User: My target is an SRPBCC family protein from Nocardioides sp. How does the starting nanobody sit on it?

Target: MPTVSRTFPVNPSPSAVIDYLKDFSHAEDWDPGTVSCTRQGQGPIVVGTKFHNVSKIAGVETELTYELTELTGSKLVFEGENESATSVDTITVVPHE

Starting nanobody: EVQLQASGGGFVQPGGSLRLSCAASGYTVSTNGVGWFRQAPGKEREFVSAIFSLPYERTYYADSVKGRFTISRDNSKNTVYLQMNSLRAEDTATYYCAPVEYGPSSGSGDDYDYWGQGTQVTVSS

The two are predicted to dock like this:
Amino acid sequence: MPTVSRTFPVNPSPSAVIDYLKDFSHAEDWDPGTVSCTRQGQGPIVVGTKFHNVSKIAGVETELTYELTELTGSKLVFEGENESATSVDTITVVPHE
Amino acid sequence: EVQLQASGGGFVQPGGSLRLSCAASGYTVSTNGVGWFRQAPGKEREFVSAIFSLPYERTYYADSVKGRFTISRDNSKNTVYLQMNSLRAEDTATYYCAPVEYGPSSGSGDDYDYWGQGTQVTVSS
């Protein structure tokens, strides 16, 4: 039996989505693999803002310090590092048509 | 049945380059994680790189390969690549690709049935 599903496009502006996601501490709320994510420092979130992140990857809780390295109206890049590894997290927000 | 098949190894001089391929069947690389691992004789298998696609693209690199290796995928070929540049003698190993999981259910038991035979990379002058 075919299932017909209708999804209303939820089209907040890309900049509104970016405003929410740039605070990477919110990843605890939207990313099931994030165990904890805590902003370091205070003030507006800008390129250079850092977050202490614990994520579960391949069964291992992995601690990384993430830095916001790119922030536009539709794109975020976070670069994470610890003593043994680096991560690049690229988030691109596109309008749904 | 899930199969991830690594290929593209060979002999190369120090400073050279190779590109490894991980062709997947029964496993969709555009929605699932794929990792590269390597094992030299007498050493334990070590993590090299991984790519995850959802909810957004994430790439991970061991420090020993950061800046020299690049992981990527081609969804139309259901294939993940490892571009290896500036190769060194210590990169000599058998390279494997395997499923990797992200999130709370990951790693509740290793399943090495998917390791396959790997592909040999030999870097020597």
């Amino acid at each position: 039996m075919p299932t017909v599903s209708r999804t209303f496009p939820v089209n907040p502006s890309p900049s509104a989505v970016i405003d929410y996601l740039k605070d990477f501490s919110h990843a605890e709320d939207w990313d099931p693999g994030t165990v904890s994510c805590t902003r370091q420092g205070q003030g507006p979130i800008v390129v250079g803002t850092k977050f202490h992140n614990v994520s579960k990857i391949a069964g291992v809780e992995t601690e990384l310090t993430y830095e916001l390295t790119e922030l536009t109206g539709s794109k975020l890049v976070f670069e994470g590092e610890n003593e043994s590894a680096t991560s690049v997290d690229t988030i691109t927000v596109v309008p749904h048509e | 049945e899930v199969q991830l098949q690594a290929s593209g190894g060979g002999f190369v001089q120090p400073g050279g380059s190779l590109r490894l391929s991980c062709a997947a069947s029964g496993y969709t690389v555009s929605t699932n994680g794929v990792g590269w691992f390597r094992q030299a004789p007498g050493k334990e298998r070590e993590f090299v790189s991984a790519i995850f696609s959802l909810p957004y693209e994430r790439t991970y690199y061991a420090d020993s390969v950061k800046g020299r290796f690049t992981i990527s995928r081609d969804n139309s070929k259901n294939t993940v690549y490892l571009q290896m540049n500036s190769l060194r003698a210590e990169d000599t190993a058998t390279y494997y690709c395997a499923p990797v999981e992200y999130g709370p259910s990951s790693g509740s038991g290793d399943d090495y049935d998917y390791w396959g035979q790997g592909t040999q990379v030999t870097v020597s002058s």

Advisor: All structures and effects here are computed rather than measured, with each effect drawn from comparing predicted interfaces. Numbering is sequential along each chain, with no antibody scheme.

The binder's CDR2 and adjoining framework run alongside a target strand, where binder Glu57, Thr59, Tyr61 and Asp63 form backbone hydrogen bonds with target Thr90, Val88, Thr86 and Ser84, respectively. In CDR3, Glu101 and Gly103 pair likewise with target Ala58 and Lys56. Binder Phe52, Tyr60 and Tyr102 gather around target Ile57, while binder Tyr56 rests against target Trp30.

User: What does Thr59→Arg + Tyr102→Asn do to the binder?

Advisor: This mutant is predicted to diminish binding. Originally, Thr59 pairs with target Val88, while Tyr102 hydrogen-bonds to target Asp31 and lies against Gly33, Ser55 and Ile57. The mutant cannot be placed reliably, so its contacts are unknown. Losing the aromatic ring may matter, but the two mutations cannot be judged separately.

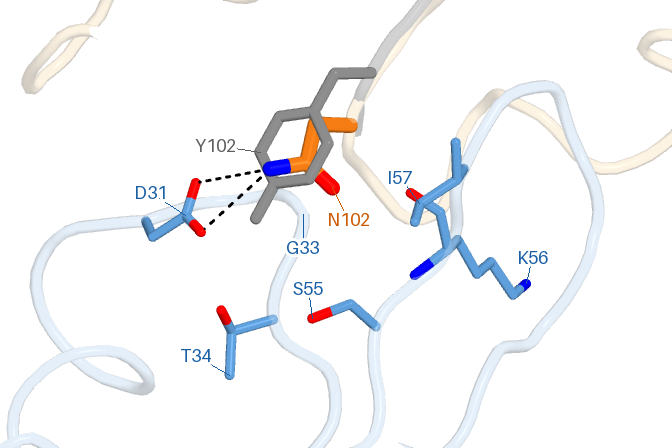
Tyr102→Asn near target Asp31, Gly33 and Ile57, with the old side chain gray, the new one orange and target residues blue. Throughout, dashed lines are the polar contacts of just the one model drawn; some don't hold up in repeat predictions, and the text doesn't count them.

User: What about Gly107→Leu in CDR3?

Advisor: It is expected to reduce affinity. Gly107 only grazes target loop residues Ala58 and Gly59, and no dependable arrangement emerges with leucine. A bulky side chain may crowd that loop or restrict a bend that glycine allows.

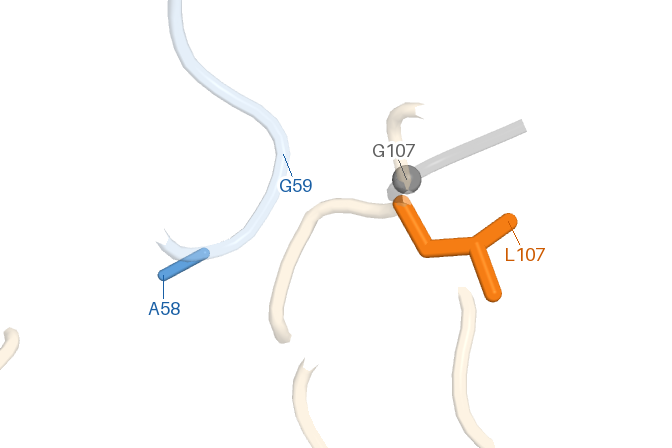
Gly107→Leu beside target Ala58 and Gly59.

User: And Arg58→Tyr in CDR2?

Advisor: Tyrosine is predicted to diminish binding, so the starting nanobody remains the working design. Arg58 forms a salt bridge with target Asp31 and leans on Asp89. The mutant's placement is uncertain, but a neutral ring plausibly suits these acidic neighbours less than a positive charge does.

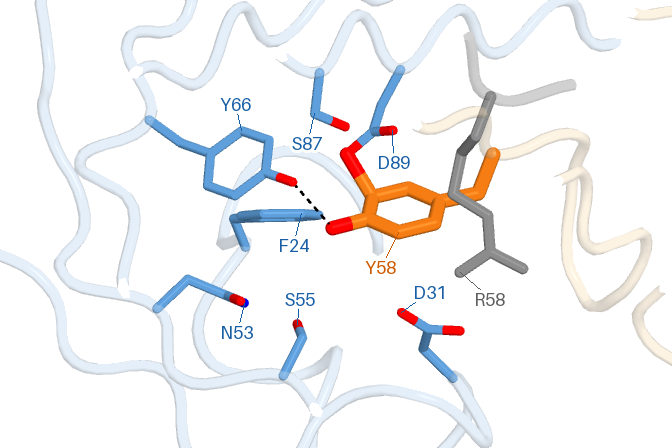
Arg58→Tyr among target Asp31, Tyr66 and Asp89.

User: How does Thr59→Asp fare?

Advisor: It is predicted to boost binding greatly, and this mutant becomes the working design. Threonine and aspartate make the same backbone hydrogen bond from CDR2 to target Val88, so that contact does not explain the gain. The added charge might influence how nearby side chains settle.

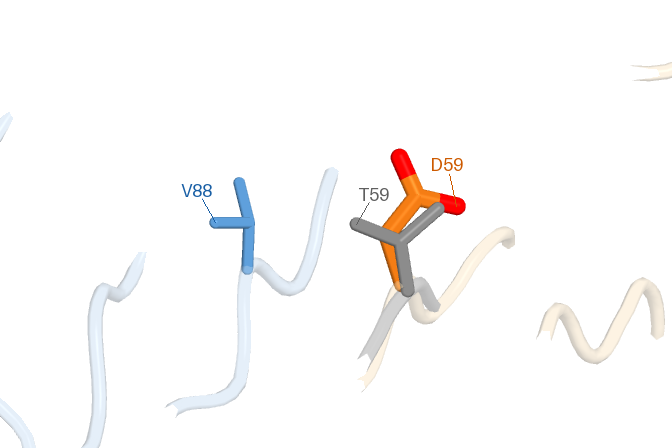
Thr59→Asp next to target Val88.

User: What happens with Arg58→Pro + Tyr112→Leu?

Advisor: Together they are expected to reduce affinity sharply. In the working design, Arg58 lies against target Asp89 and forms a salt bridge with it, while Tyr112 in CDR3 has no consistent partner on the target. The mutant has no trustworthy fit. Proline removes the charge and could distort the paired strand, though the leucine may also contribute.

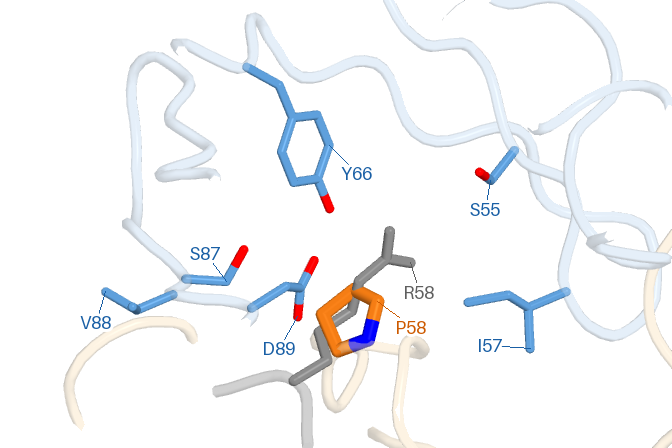
Arg58→Pro near target Tyr66, Val88 and Asp89.

User: What does Pro104→Asp do in CDR3?

Advisor: This mutation is predicted to diminish binding. Proline rests on target Pro32, whereas aspartate sits against target Lys56 and forms a salt bridge. Elsewhere, binder Pro55 gains contact with target Asp31, and binder Ser106 stops packing against target Ala58. The new ion pair may not repay the lost packing and the cost of drawing a charge out of water.

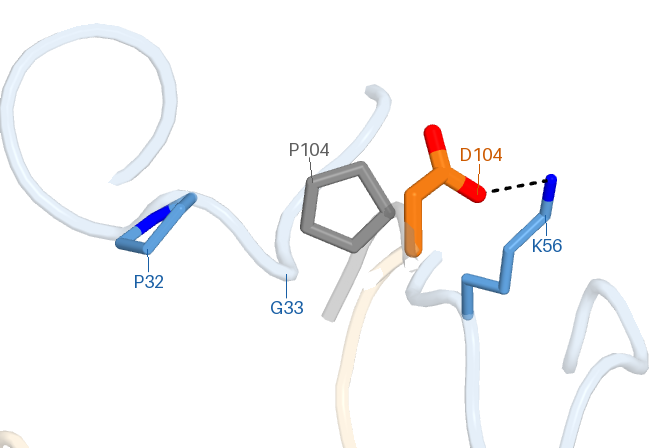
Pro104→Asp with target Pro32, Gly33 and Lys56.

User: How about Tyr56→Val in CDR2?

Advisor: Valine is expected to reduce affinity substantially. Tyr56 spans the target's helical Trp30 and strand residues Asp89, Thr90 and Ile91, hydrogen-bonding to Asp89. The mutant's contacts cannot be established, but valine is probably too short to bridge these surfaces, and its side chain cannot hydrogen-bond.

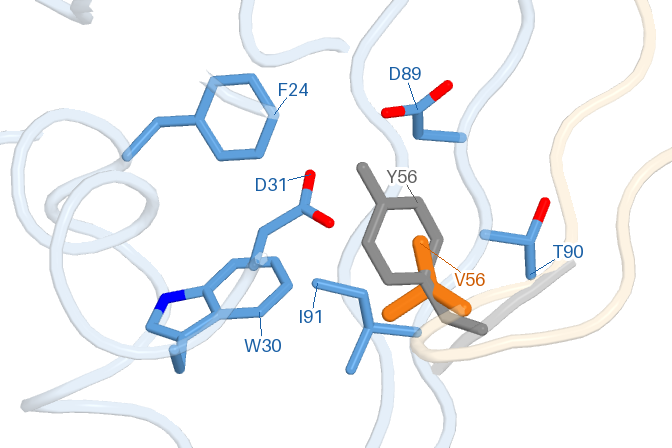
Tyr56→Val near target Trp30, Asp89 and Ile91.

User: And Tyr56→His + Ser105→Asn?

Advisor: The pair is expected to enhance affinity, and both mutations enter the working design. His56 keeps tyrosine's contacts with target Trp30, Asp89 and Ile91, including the Asp89 hydrogen bond, but gives up Thr90. Binder Pro55 also gains contact with target Asp31. At CDR3 position 105, neither serine nor asparagine engages the target steadily. A polar ring seems to suit position 56, although neither mutation can take the credit alone.

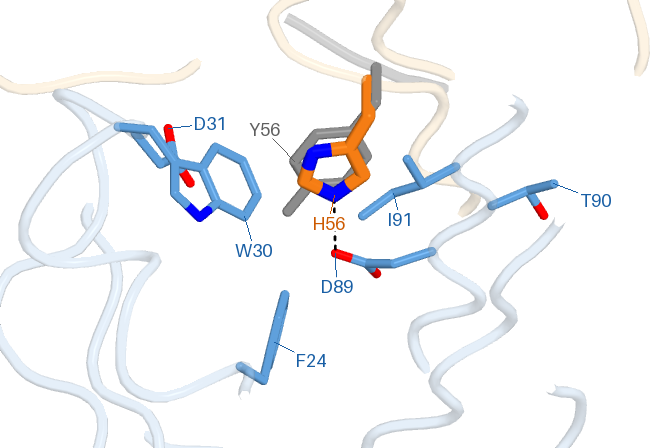
Tyr56→His beside target Trp30, Asp89 and Ile91.

User: What comes of Arg58→Lys?

Advisor: Lysine is predicted to boost binding and is carried forward. At this stage, Arg58 forms salt bridges with target Asp31 and Asp89. Lys58 retains the packing and bridge to Asp89, loses the Asp31 bridge and adds a hydrogen bond to target Tyr66. Taken with tyrosine and proline, this suggests that the site favors a flexible, positive side chain, with lysine's compact tip fitting better.

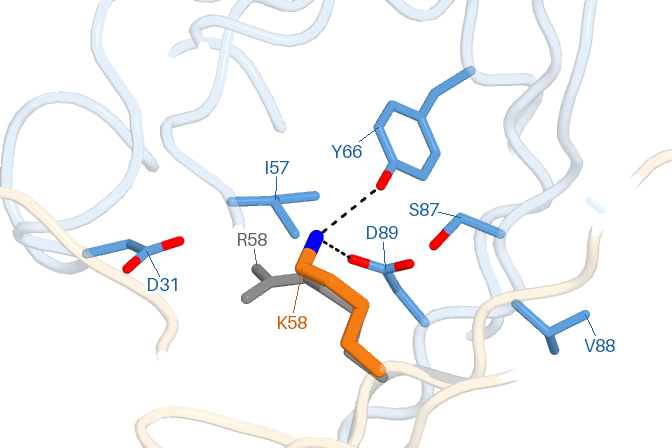
Arg58→Lys among target Asp31, Tyr66 and Asp89.

User: What about Asp59→Ile?

Advisor: It is expected to reduce affinity, so Asp59 stays. The backbone bond to target Val88 persists, and binder Ser106 gains a hydrogen bond to the backbone of target Ala58, but binder Lys66 loses its salt bridge with target Glu81. Aspartate's advantage over both threonine and isoleucine may therefore be indirect, perhaps through positioning nearby charges.

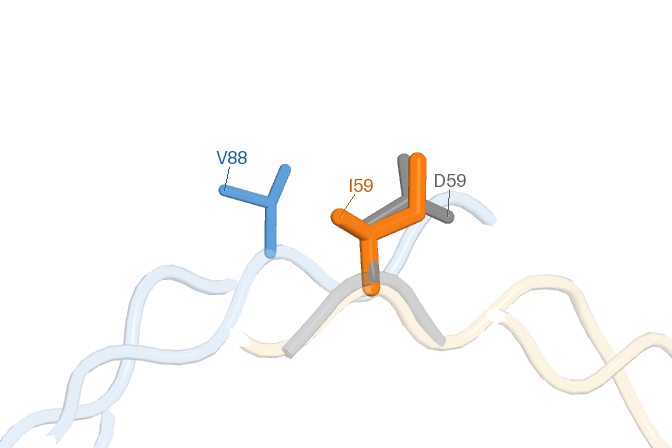
Asp59→Ile next to target Val88.

User: How does Phe52→Ser in CDR2 turn out?

Advisor: Serine is predicted to diminish binding severely. Phe52 presses against target Ile57, and the mutant finds no convincing position on the target. A small polar residue probably leaves a gap in the aromatic cluster around that hydrophobic side chain.

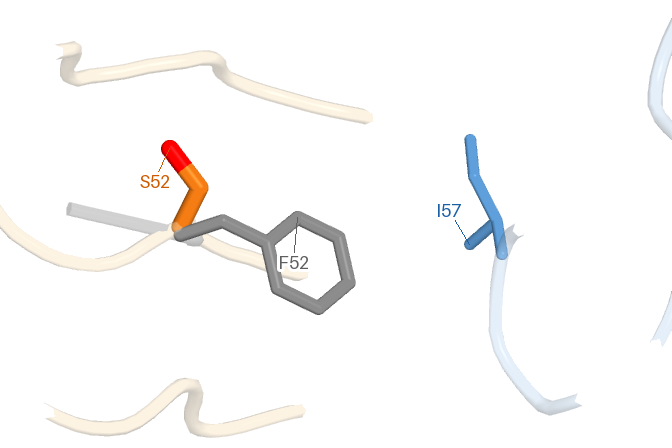
Phe52→Ser near target Ile57, with the mutant overlaid on the working design's pose.

User: And Gly103→Gln in CDR3?

Advisor: This mutant is expected to reduce affinity greatly. Glycine makes a backbone hydrogen bond with target Lys56, which glutamine merely brushes. Binder Ser106 also loses its hold on target Ala58 and Gly59, although binder Pro55 picks up target Pro32. Having no side chain may be what lets CDR3 approach closely enough to pair.

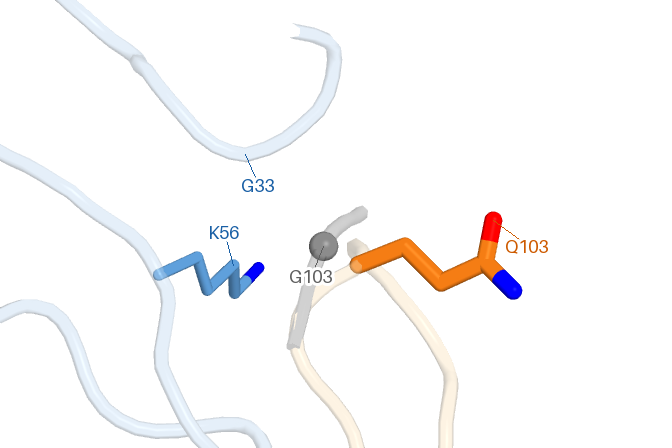
Gly103→Gln beside target Gly33 and Lys56.

User: What is the effect of Glu101→Ile in the same loop?

Advisor: It is predicted to diminish binding markedly. The backbone bond to target Ala58 survives, and binder Pro55 gains contact with target Pro32. However, hydrogen bonds vanish between binder Pro104 and target Lys56, and between binder Ser106 and target Gly59. The branched, nonpolar side chain may reshape CDR3 enough to loosen its neighbours.

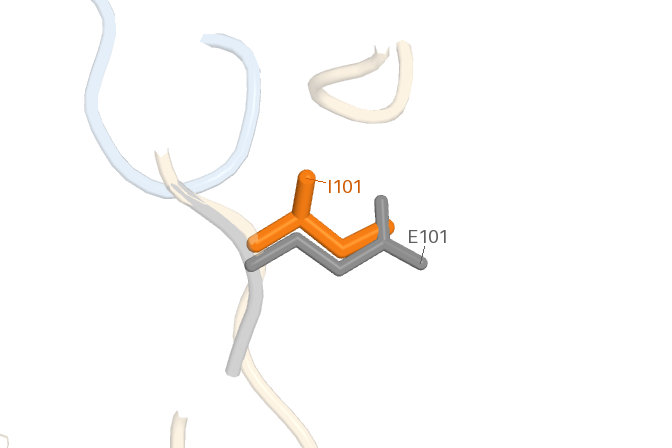
Glu101→Ile, with no target residue near enough to be drawn.

User: How about Pro104→Val?

Advisor: Predicted affinity is essentially unchanged, and the working design keeps proline. Here Pro104 touches target Pro32 and hydrogen-bonds through its backbone to target Lys56, while valine only skims both. Those contacts thus seem dispensable, and aspartate's earlier penalty may owe more to its charge than to the loss of proline.

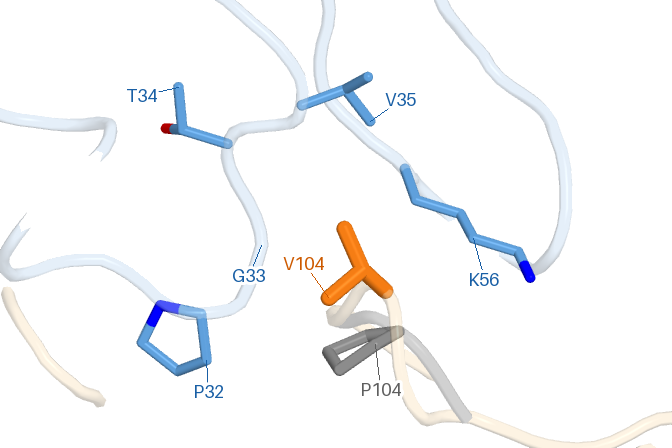
Pro104→Val near target Pro32, Gly33 and Lys56.

User: What does Phe52→Thr + Glu57→Gly do?

Advisor: The combination is expected to reduce affinity steeply. Beforehand, binder Phe52 covers target Ile57 and binder Glu57 pairs with the backbone of target Thr90; afterwards, the binding arrangement is unresolved. Threonine removes the ring, as serine does, and glycine could slacken the strand, but their shares cannot be separated.

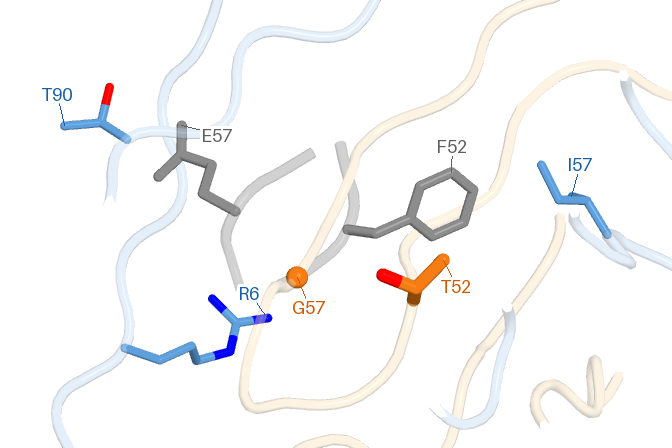
Phe52→Thr + Glu57→Gly with target Arg6, Ile57 and Thr90.

User: And Pro55→Phe in CDR2?

Advisor: Phenylalanine is predicted to diminish binding strongly. Pro55 nestles against target Trp30 and Asp31, and the mutant cannot be positioned with confidence. The larger ring may not fit, or CDR2 may need proline's rigidity to present the neighbouring His56.

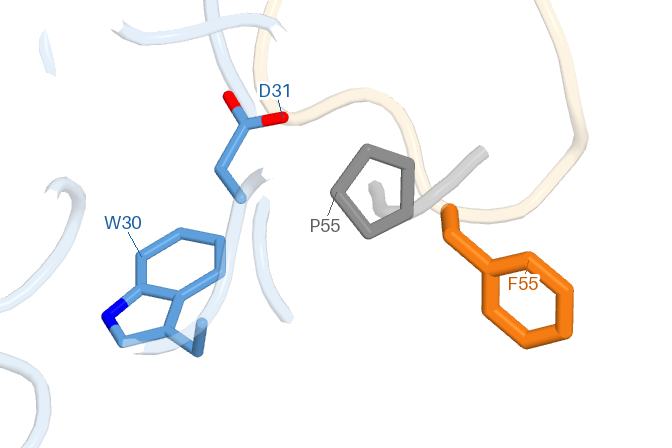
Pro55→Phe near target Trp30 and Asp31, with the mutant overlaid on the working design's pose.

User: Which design comes out best overall?

Advisor: The one carrying Tyr56→His + Arg58→Lys + Thr59→Asp + Ser105→Asn, a set expected to enhance affinity greatly over the start. Its interface is predicted with confidence.

Final nanobody: EVQLQASGGGFVQPGGSLRLSCAASGYTVSTNGVGWFRQAPGKEREFVSAIFSLPHEKDYYADSVKGRFTISRDNSKNTVYLQMNSLRAEDTATYYCAPVEYGPNSGSGDDYDYWGQGTQVTVSS

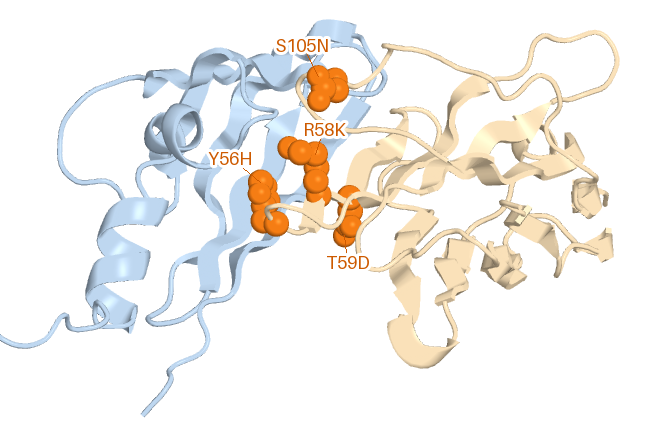
The whole final complex, with the target pale blue, the binder pale orange and side chains that differ from the start as orange spheres.

User: So what does this target want from a binder?

Advisor: The predictions favor backbone pairing along two stretches: binder residues 57 to 63 against target Ser84 to Thr90, and CDR3 against target Lys56 and Ala58. They also favor aromatic cover for target Ile57, supplied by binder Phe52, Tyr60 and Tyr102, with the clearest evidence for Phe52.

Near target Trp30, Asp31 and Asp89, the preferred binder has proline at 55, a hydrogen-bonding ring at 56 and a positive side chain at 58, with lysine ahead of arginine. Aspartate is favored at 59, even though its contact is through the backbone. In CDR3, glutamate at 101 and glycine at 103 and 107 are worth keeping, while 104 accepts proline or valine.

The predictions argue against shrinking binder 52 or 56 to a small, ringless residue, adding bulk at 55, 103 or 107, removing the charge at 58, or placing isoleucine at 59 or 101. They also disfavor aspartate at 104, despite the salt bridge it offers.